The target is a NIPSNAP domain-containing protein from a Chloroflexota bacterium, and the sequence used here may represent just one domain of it.

Target sequence: MIAQLRVYTINLGQMDAWLKIFHAEAMPLIRKHGMDVDGMWTDLPRERFIWFRTYQDEADMERRDAAFYGDPEWLELMDRIRAHEAHREITIVRQVSILS

Starting binder, a minibinder of 82 residues: HEEETEEERERRRRRRIKREDLEEFKQALRFAKRLYEEAKEEEKNGENGEETEEMLKELEQIMKNFRKAIRKLEEELAEDEN

Computed backbone of the complex, before any changes:
Amino acid sequence: MIAQLRVYTINLGQMDAWLKIFHAEAMPLIRKHGMDVDGMWTDLPRERFIWFRTYQDEADMERRDAAFYGDPEWLELMDRIRAHEAHREITIVRQVSILS
Amino acid sequence: HEEETEEERERRRRRRIKREDLEEFKQALRFAKRLYEEAKEEEKNGENGEETEEMLKELEQIMKNFRKAIRKLEEELAEDEN
């Protein structure tokens, strides 16, 4: 299993608005494309939003991302989502098995 | 550095977000190209069905949309630098 660790720096004072739009509009669209949202956090100062977008493997990520970014519904939503963000950091990560 | 105006700060934010979006669309285009080539190979090897043909049409439209989005973002970023 792999994931994108996504760390978004949210504009000052916009975290509550961000959480609302992410939950109401972004999450349903992400799940429409078969991707999981596996945990959501803020840092303690509530300046960053941290979440994982999970996939079975790299081929699954390629398929799901192509479909998601090509969805007209995302293209129509994108500007409203991005209006809350200062920047994003994305790291592709692999699950580590403790018992292996 | 010295203090930025609010307008300068917002312009820098928008430019950074556009650069990040540009990179995501470029990566999505690379993914779509790989999927397209795999589907073309299946078609060439005699895979039957309207399903493969329909998938190729959808991928062609998706790639066209990605190229358009990429050009738009590149143009906007070039304008912002001038």
């Amino acid at each position: 299993m792999i994931a994108q660790l996504r760390v978004y720096t949210i504009n000052l004072g916009q975290m509550d608005a961000w959480l609302k739009i992410f939950h109401a509009e972004a999450m349903p669209l992400i799940r429409k494309h078969g991707m999981d949202v596996d945990g959501m956090w803020t840092d303690l100062p509530r300046e960053r939003f941290i979440w994982f977008r999970t996939y079975q493997d790299e081929a699954d990520m390629e398929r799901r991302d192509a479909a998601f970014y090509g969805d007209p519904e995302w293209l129509e939503l994108m500007d409203r989502i991005r209006a809350h963000e200062a920047h994003r950091e994305i790291t592709i990560v692999r699950q580590v098995s403790i018992l292996s | 550095h010295e203090e930025e105006t609010e307008e300068e700060r917002e312009r820098r934010r928008r430019r950074r977000i556009k650069r990040e979006d540009l990179e995501e669309f470029k990566q999505a285009l690379r993914f779509a190209k790989r999927l397209y080539e795999e589907a073309k190979e299946e078609e060439k090897n005699g895979e039957n069905g309207e399903e493969t043909e329909e998938m190729l049409k959808e991928l062609e439209q998706i790639m066209k949309n990605f190229r358009k989005a990429i050009r738009k973002l590149e143009e906007e970023l070039a304008e912002d630098e001038n």

The site combines a helical stretch of the target, from about Glu62 to Arg82, with strands bearing Arg6, Ala86, His87 and Arg88. The binder's first helix runs across both parts, directing Asp21 and Glu24 toward the target's arginines, while its second helix sets Phe66 against the target's Tyr69. All structures and outcomes described here come from computation, and no affinity has been measured. Every replacement is made in the binder, and each variant is built from, and compared with, the best design so far.

The first variant has histidine in place of Arg13 and leucine in place of Arg16. Arg13 hydrogen-bonds to the target backbone at Arg82 and Glu85 and rests on Ala86, while Arg16 lies against the target's His87. Predicted binding is greatly reduced, and no reliable bound arrangement emerges. Losing two long, polar side chains may loosen this end of the helix, but their effects cannot be separated.

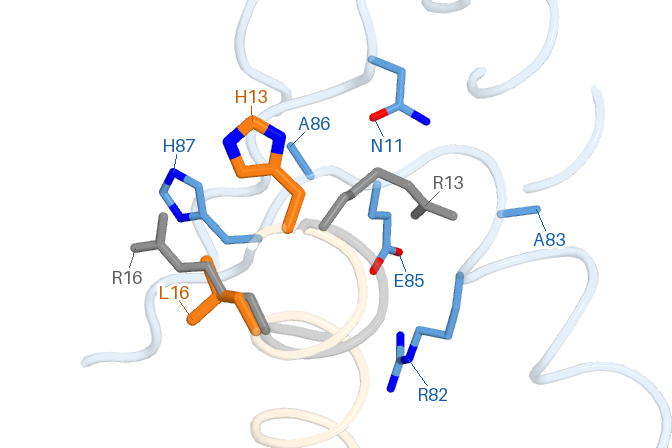
Histidine in place of Arg13 and leucine in place of Arg16, laid onto the earlier pose, with old side chains gray, new ones orange, and target residues, including Arg82, Glu85 and His87, blue. Each close-up shows one of several predicted models, with close polar atoms joined by dashes; some don't hold up in repeat predictions, and the text doesn't count them.

Alanine in place of Ile17 is paired with isoleucine in place of Leu35. Ile17 touches the target's Arg82 and Glu85, and Leu35, five turns along the helix, touches its Arg63. The variant ranks far worse and cannot be placed on the target with confidence. Alanine offers less packing surface, and isoleucine branches closer to the backbone than leucine; either could spoil the fit.

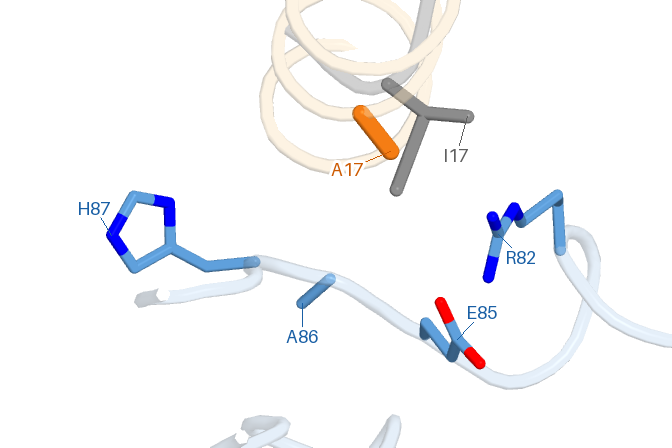
Alanine in place of Ile17, near the target's Arg82, Glu85 and His87.

Lysine in place of Arg34 alters a residue that forms a salt bridge with the target's Glu62. This replacement is expected to help, and it is carried forward. Lysine keeps the bridge and also packs against Glu62, while Ile62 of the binder's second helix gains a contact with the target's Gly70. The slimmer cation may settle more easily beside the glutamate.

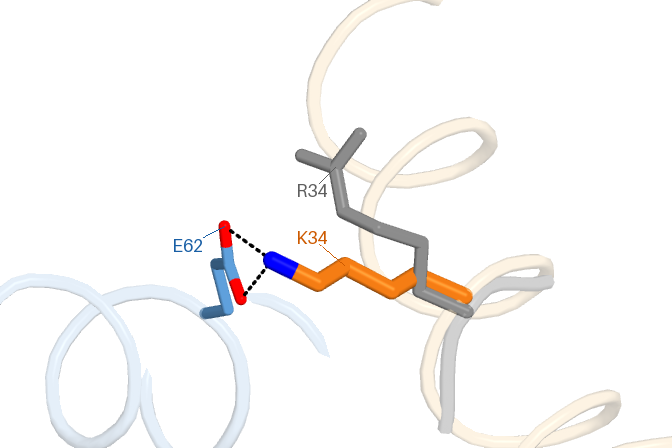
Lysine in place of Arg34, beside the target's Glu62.

The next variant puts phenylalanine in place of Lys34, the partner of the target's Glu62. It ranks much worse, with no dependable model of the complex. An aromatic ring cannot form a salt bridge, so the three side chains seen here together suggest that a positive charge matters opposite this glutamate.

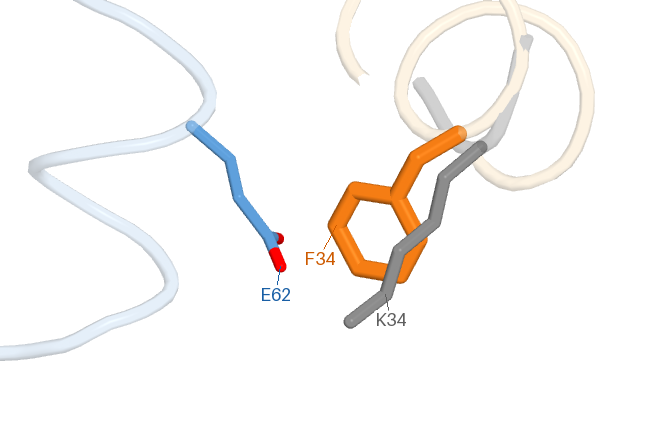
Phenylalanine in place of Lys34, laid onto the earlier pose beside the target's Glu62.

Glutamine in place of Phe25 comes with glutamine in place of Lys26. The phenyl ring lies on the target's Leu75 and Met78, whereas the lysine has no lasting contact. Predicted binding is improved, and both replacements are kept. Gln25 hydrogen-bonds to the backbone of the target's Tyr69, and Gln26 stays unengaged. The binder's Arg16 and Glu20 gain hydrogen bonds to the target's His87, Ile17 moves from the target's Arg82 to its Arg88, and the binder's Ile62 loses its contact with the target's Gly70. Exchanging a bulky ring for a polar group plausibly lets the helix reseat, although Gln26 may contribute.

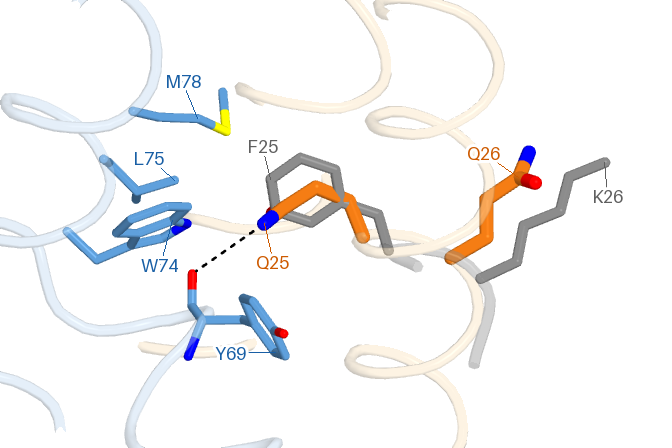
Glutamines in place of Phe25 and Lys26, with the target's Tyr69, Leu75 and Met78.

Methionine in place of Gln25 changes only the side chain that bonds to the target's Tyr69 backbone. The replacement is expected to hurt considerably. Methionine packs against Tyr69 without that hydrogen bond, and the binder's Arg13, Ile17 and Asp21 pick up contacts with the target's Arg82. Because the two side chains are similar in size, glutamine's polarity is the likely advantage. Added contacts need not mean better predicted binding.

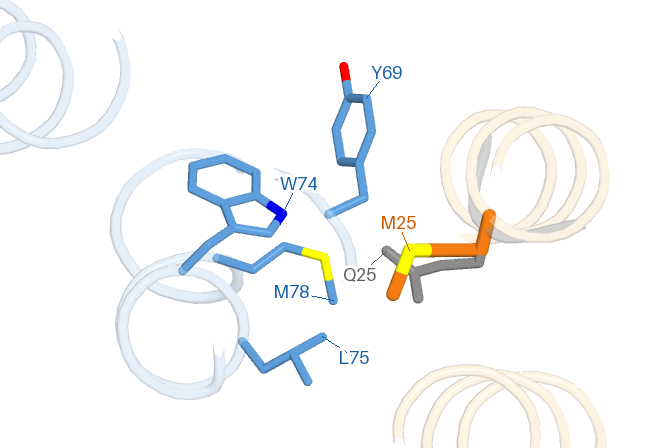
Methionine in place of Gln25, with the target's Tyr69, Trp74, Leu75 and Met78.

Another variant carries threonine in place of both Arg13 and Glu20. Arg13 now only grazes the target's Asn11 and Ala86, while Glu20 hydrogen-bonds to its His87 and to the backbone of its Arg88. Predicted binding is sharply reduced, and the binder's position becomes uncertain. Threonine is probably too short to reproduce the glutamate's bonds, though the pair does not isolate that effect.

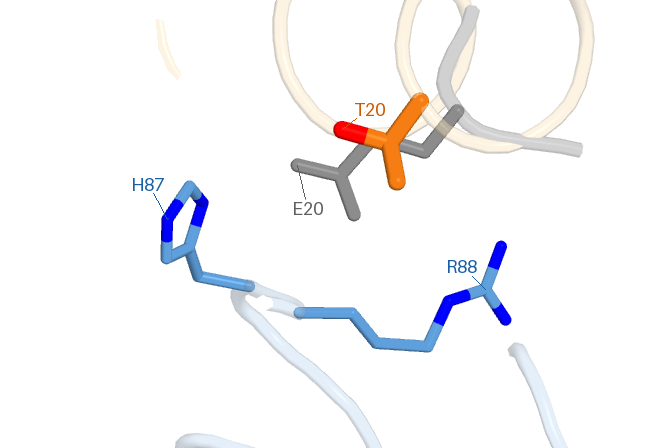
Threonine in place of Glu20, near the target's His87 and Arg88.

Leucine in place of Gln25 and isoleucine in place of Ala28 both concern the target's Tyr69, which the glutamine bonds to and the alanine rests against. This combination ranks far worse and yields no trustworthy pose. Leucine, like methionine, has no amide to offer the backbone, and isoleucine may be too large for the space that a methyl group occupies.

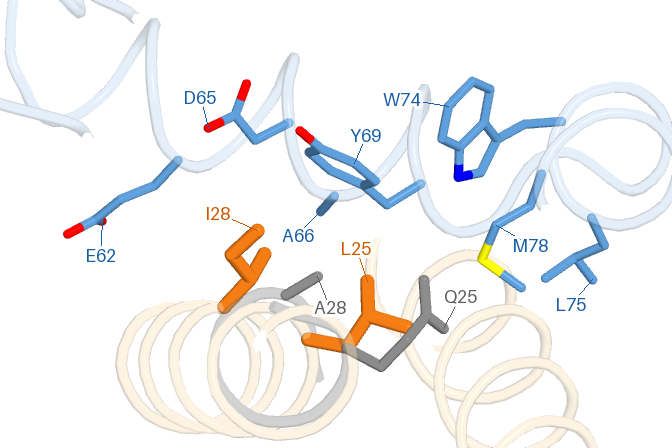
Leucine in place of Gln25 and isoleucine in place of Ala28, with the target's Asp65, Ala66, Tyr69 and Met78.

Aspartate in place of Glu20 is combined with methionine in place of Leu35. The glutamate engages the target's His87 and Arg88, and the leucine its Arg63. Together the replacements are expected to hurt badly, and the modelled complex is too uncertain to supply contacts. Aspartate keeps the charge but is one methylene shorter, so reach may matter at position 20. The more flexible methionine could also be responsible.

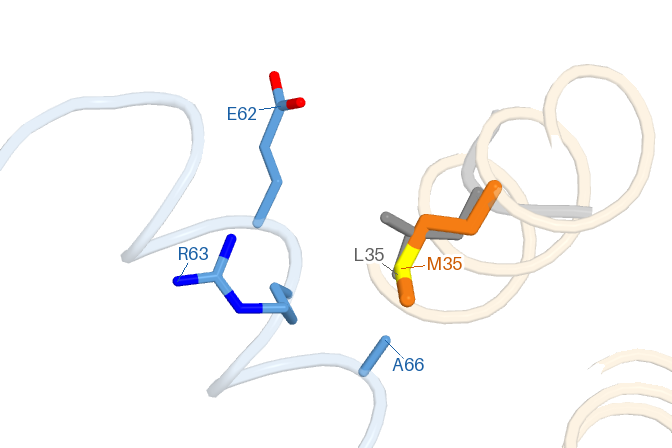
Methionine in place of Leu35, near the target's Glu62, Arg63 and Ala66.

Next come lysine in place of Arg16, which bonds to and packs against the target's His87, and valine in place of Ile62, which brushes its Ala66, Ala67 and Gly70. The variant ranks much worse. Lysine preserves both interactions with His87, and valine skims only Ala66. Elsewhere, the binder's Ile17 leaves the target's Arg88, and the binder's Asn65 loses a hydrogen bond to the Gly70 backbone. A small shift of both helices is possible, but the local contacts hardly explain so large a decline.

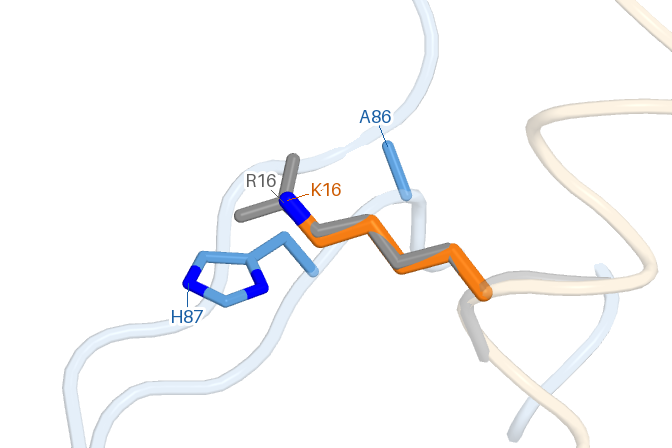
Lysine in place of Arg16, beside the target's Ala86 and His87.

Tryptophan in place of Leu35 accompanies tyrosine in place of Phe66. Leu35 meets the target's Arg63, and Phe66 covers its Ala66, Tyr69 and Gly70. Predicted binding is strongly reduced. Tryptophan still touches Arg63, and tyrosine trades the Gly70 contact for hydrogen bonds to the target backbone at Asp65 and Ala66. The binder's Ile17 reaches the target's His87, but Lys34 no longer packs against the target's Glu62. The extra bulk may disturb the fit along this target helix.

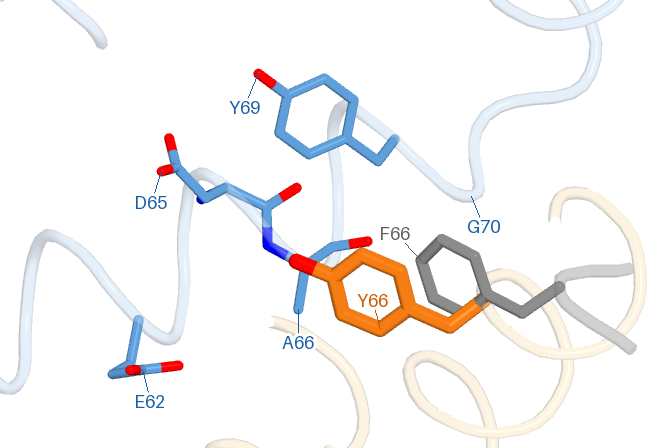
Tyrosine in place of Phe66, with the target's Asp65, Ala66, Tyr69 and Gly70.

Glutamine in place of Arg13 is tried with lysine in place of Arg16. The first arginine lightly touches the target's Asn11 and Ala86, and the second bonds to its His87. The pair ranks far worse, leaving no well-defined complex. Both variants containing Lys16 have fared poorly, but each carries a second replacement, so the cause remains open.

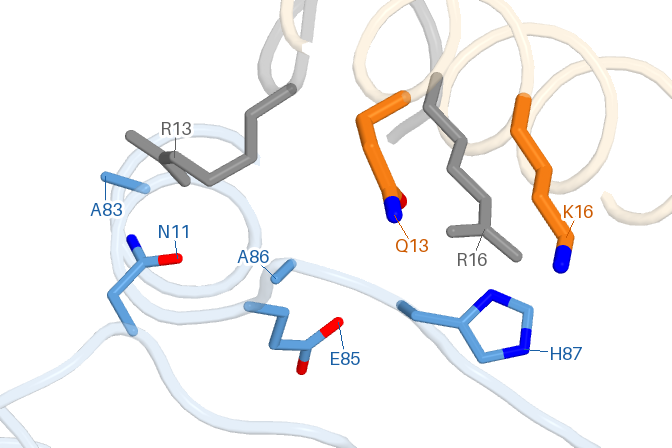
Glutamine in place of Arg13 and lysine in place of Arg16, near the target's Asn11, Ala86 and His87.

Glutamine in place of Arg13 is then paired with valine in place of Ala32. Both original residues make only glancing contacts, Arg13 with the target's Asn11 and Ala86, and Ala32 with its Ala66. Predicted binding is greatly reduced, and no convincing pose is found. Valine is bulkier than alanine and less suited to a helix, which may matter here, although Gln13 is also a possible cause.

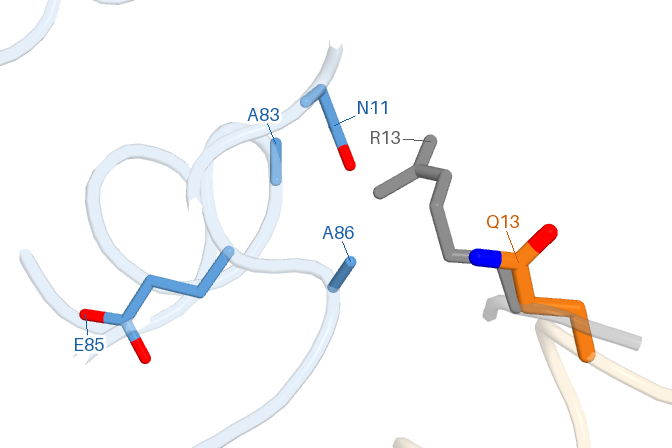
Glutamine in place of Arg13, near the target's Asn11, Glu85 and Ala86.

Threonine in place of Arg13 is combined with isoleucine in place of Phe66. The arginine skims the target's Asn11 and Ala86, and the ring lies over its Ala66, Tyr69 and Gly70. This variant ranks better and becomes the best design so far. Thr13 packs against Ala86, and Ile66 retains the Tyr69 and Gly70 contacts. The binder's Ile17, Asp21 and Gln25 gain packing with the target's His87, Arg82 and Tyr69, respectively. Smaller side chains may allow a closer approach, though neither can take sole credit. Since Thr13 is accepted here, its earlier poor showing probably reflects the accompanying loss of Glu20.

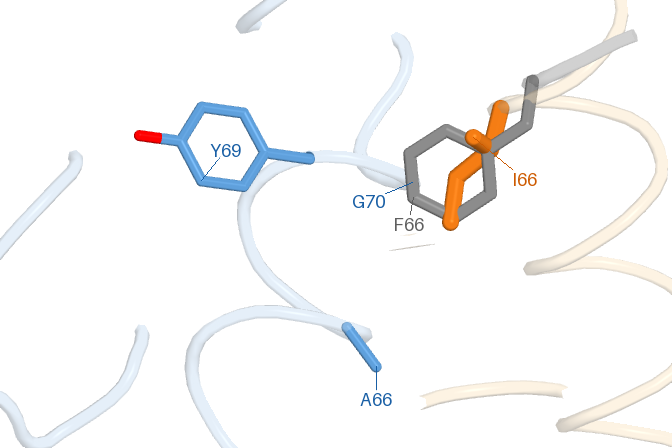
Isoleucine in place of Phe66, with the target's Ala66, Tyr69 and Gly70.

Methionine in place of Glu24 and tryptophan in place of Glu76 exchange two acids for uncharged residues. Glu24 forms salt bridges with the target's Arg6 and Arg88 and hydrogen-bonds to its Tyr69, while Glu76 sits near the like charge of its Asp79. Predicted binding is reduced. Methionine merely packs against Tyr69, and tryptophan finds no steady partner. The binder's Arg16 and Ile17 shift contacts toward the target's Ala86, and its Lys18 gains a salt bridge with Asp79. Losing the polar network of Glu24 probably outweighs any relief from repulsion.

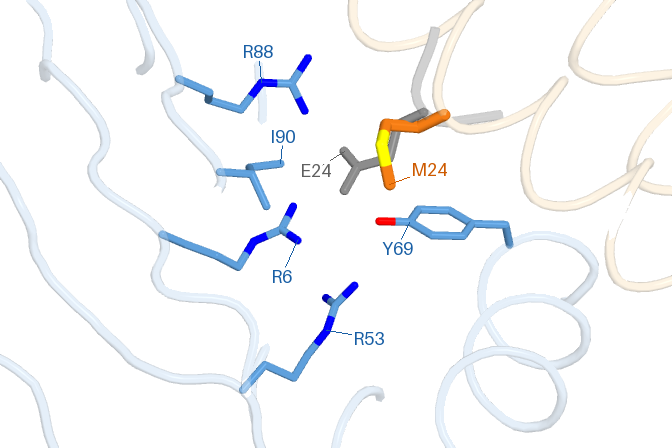
Methionine in place of Glu24, among the target's Arg6, Arg53, Tyr69 and Arg88.

Aspartate in place of Arg16 and lysine in place of Glu74 reverse two charges. Arg16 bonds to and rests on the target's His87, and Glu74 has no regular partner on the target. Predicted binding is essentially unchanged, and the replacements are not kept. Neither new residue engages the target, and the binder's Ile17 moves from the target's Arg88 to its Ala86. The Arg16 contact thus appears dispensable in this design, a reason for caution in blaming earlier declines on that position.

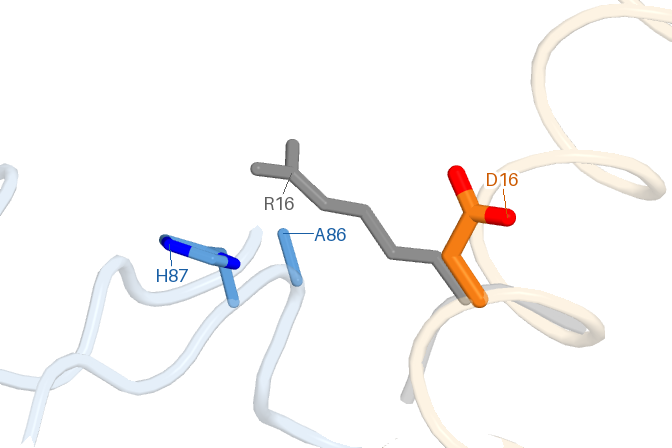
Aspartate in place of Arg16, near the target's Ala86 and His87.

Proline in place of Glu6 affects an early residue of the first helix that has no persistent target contact. The variant ranks about the same and is not carried forward. Proline is likewise unengaged, although the binder's Lys68 loses contact with the target's Leu75. Proline usually disrupts helices, but is probably tolerated so near the start of the chain.

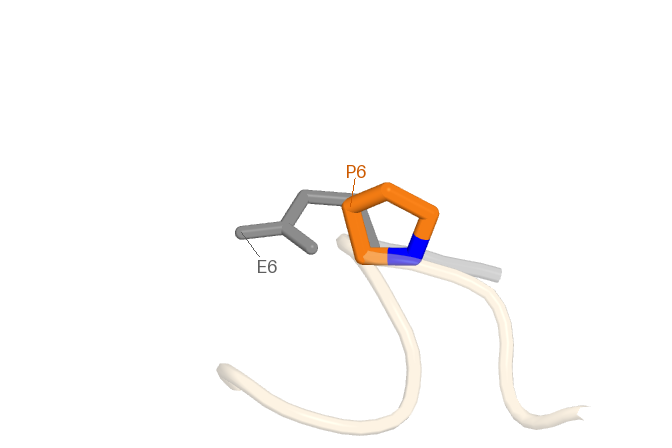
Proline in place of Glu6, with no target residue close enough to be drawn.

Lysine in place of Phe31 comes with aspartate in place of Glu76. Phe31 lies against the target's Glu62 and Asp65, and Glu76 is near its Asp79. These replacements are expected to hurt. Lysine touches only Glu62 and forms no salt bridge, while aspartate leaves the like charges close together. The binder's Lys18 pairs with Asp79, but its Arg16 and Ile17 lose hold of the target's His87. The ring's broad surface may serve better than a positive charge, even beside two acids.

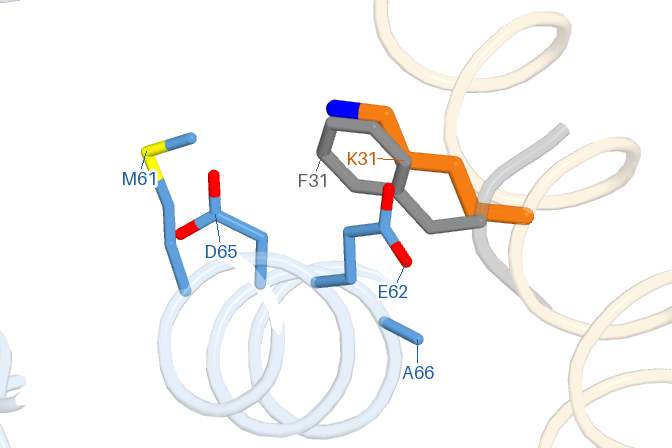
Lysine in place of Phe31, with the target's Met61, Glu62, Asp65 and Ala66.

The best design overall has threonine in place of Arg13, glutamine in place of both Phe25 and Lys26, lysine in place of Arg34, and isoleucine in place of Phe66. It ranks far better than the starting binder, and its interface is predicted with confidence.

Final sequence: HEEETEEERERRTRRRIKREDLEEQQQALRFAKKLYEEAKEEEKNGENGEETEEMLKELEQIMKNIRKAIRKLEEELAEDEN

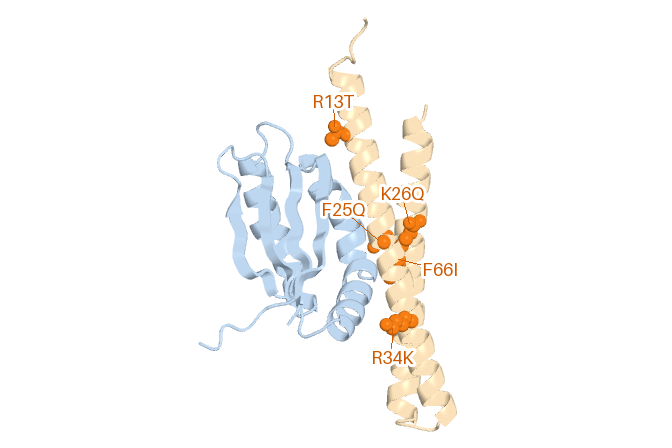
The whole final complex, with the target pale blue, the binder pale orange, and side chains that differ from the start as orange spheres.

The predictions favor a first helix that presents acids to the target's basic patch. The binder's Glu20 reaches the target's His87 and Arg88 backbone, Asp21 pairs with its Arg82 and Arg88, and Glu24 links its Arg6, Arg88 and Tyr69. Single replacements give the clearest preferences: glutamine over methionine at binder position 25, beside Tyr69, and a cation, preferably lysine, at position 34, opposite the target's Glu62. Around these polar residues, the binder's Ile17, Ala28, Phe31 and Leu35 provide packing, and the compact Thr13 and Ile66 are favored as a pair. The second helix adds support, with Ile62, Asn65 and Ile66 along the target's Ala66 to Gly70, and Lys68, Lys72 and Leu73 along its Leu75 to Asp79.

The predictions disfavor hydrophobic replacements for the binder's Gln25 and an aromatic ring in place of its Lys34. With less certainty, because these changes come in pairs, they also argue against shortening Ile17 or Glu20, neutralizing Glu24, enlarging Ala28 or Ala32, removing the ring of Phe31, and adding bulk at positions 35 and 66.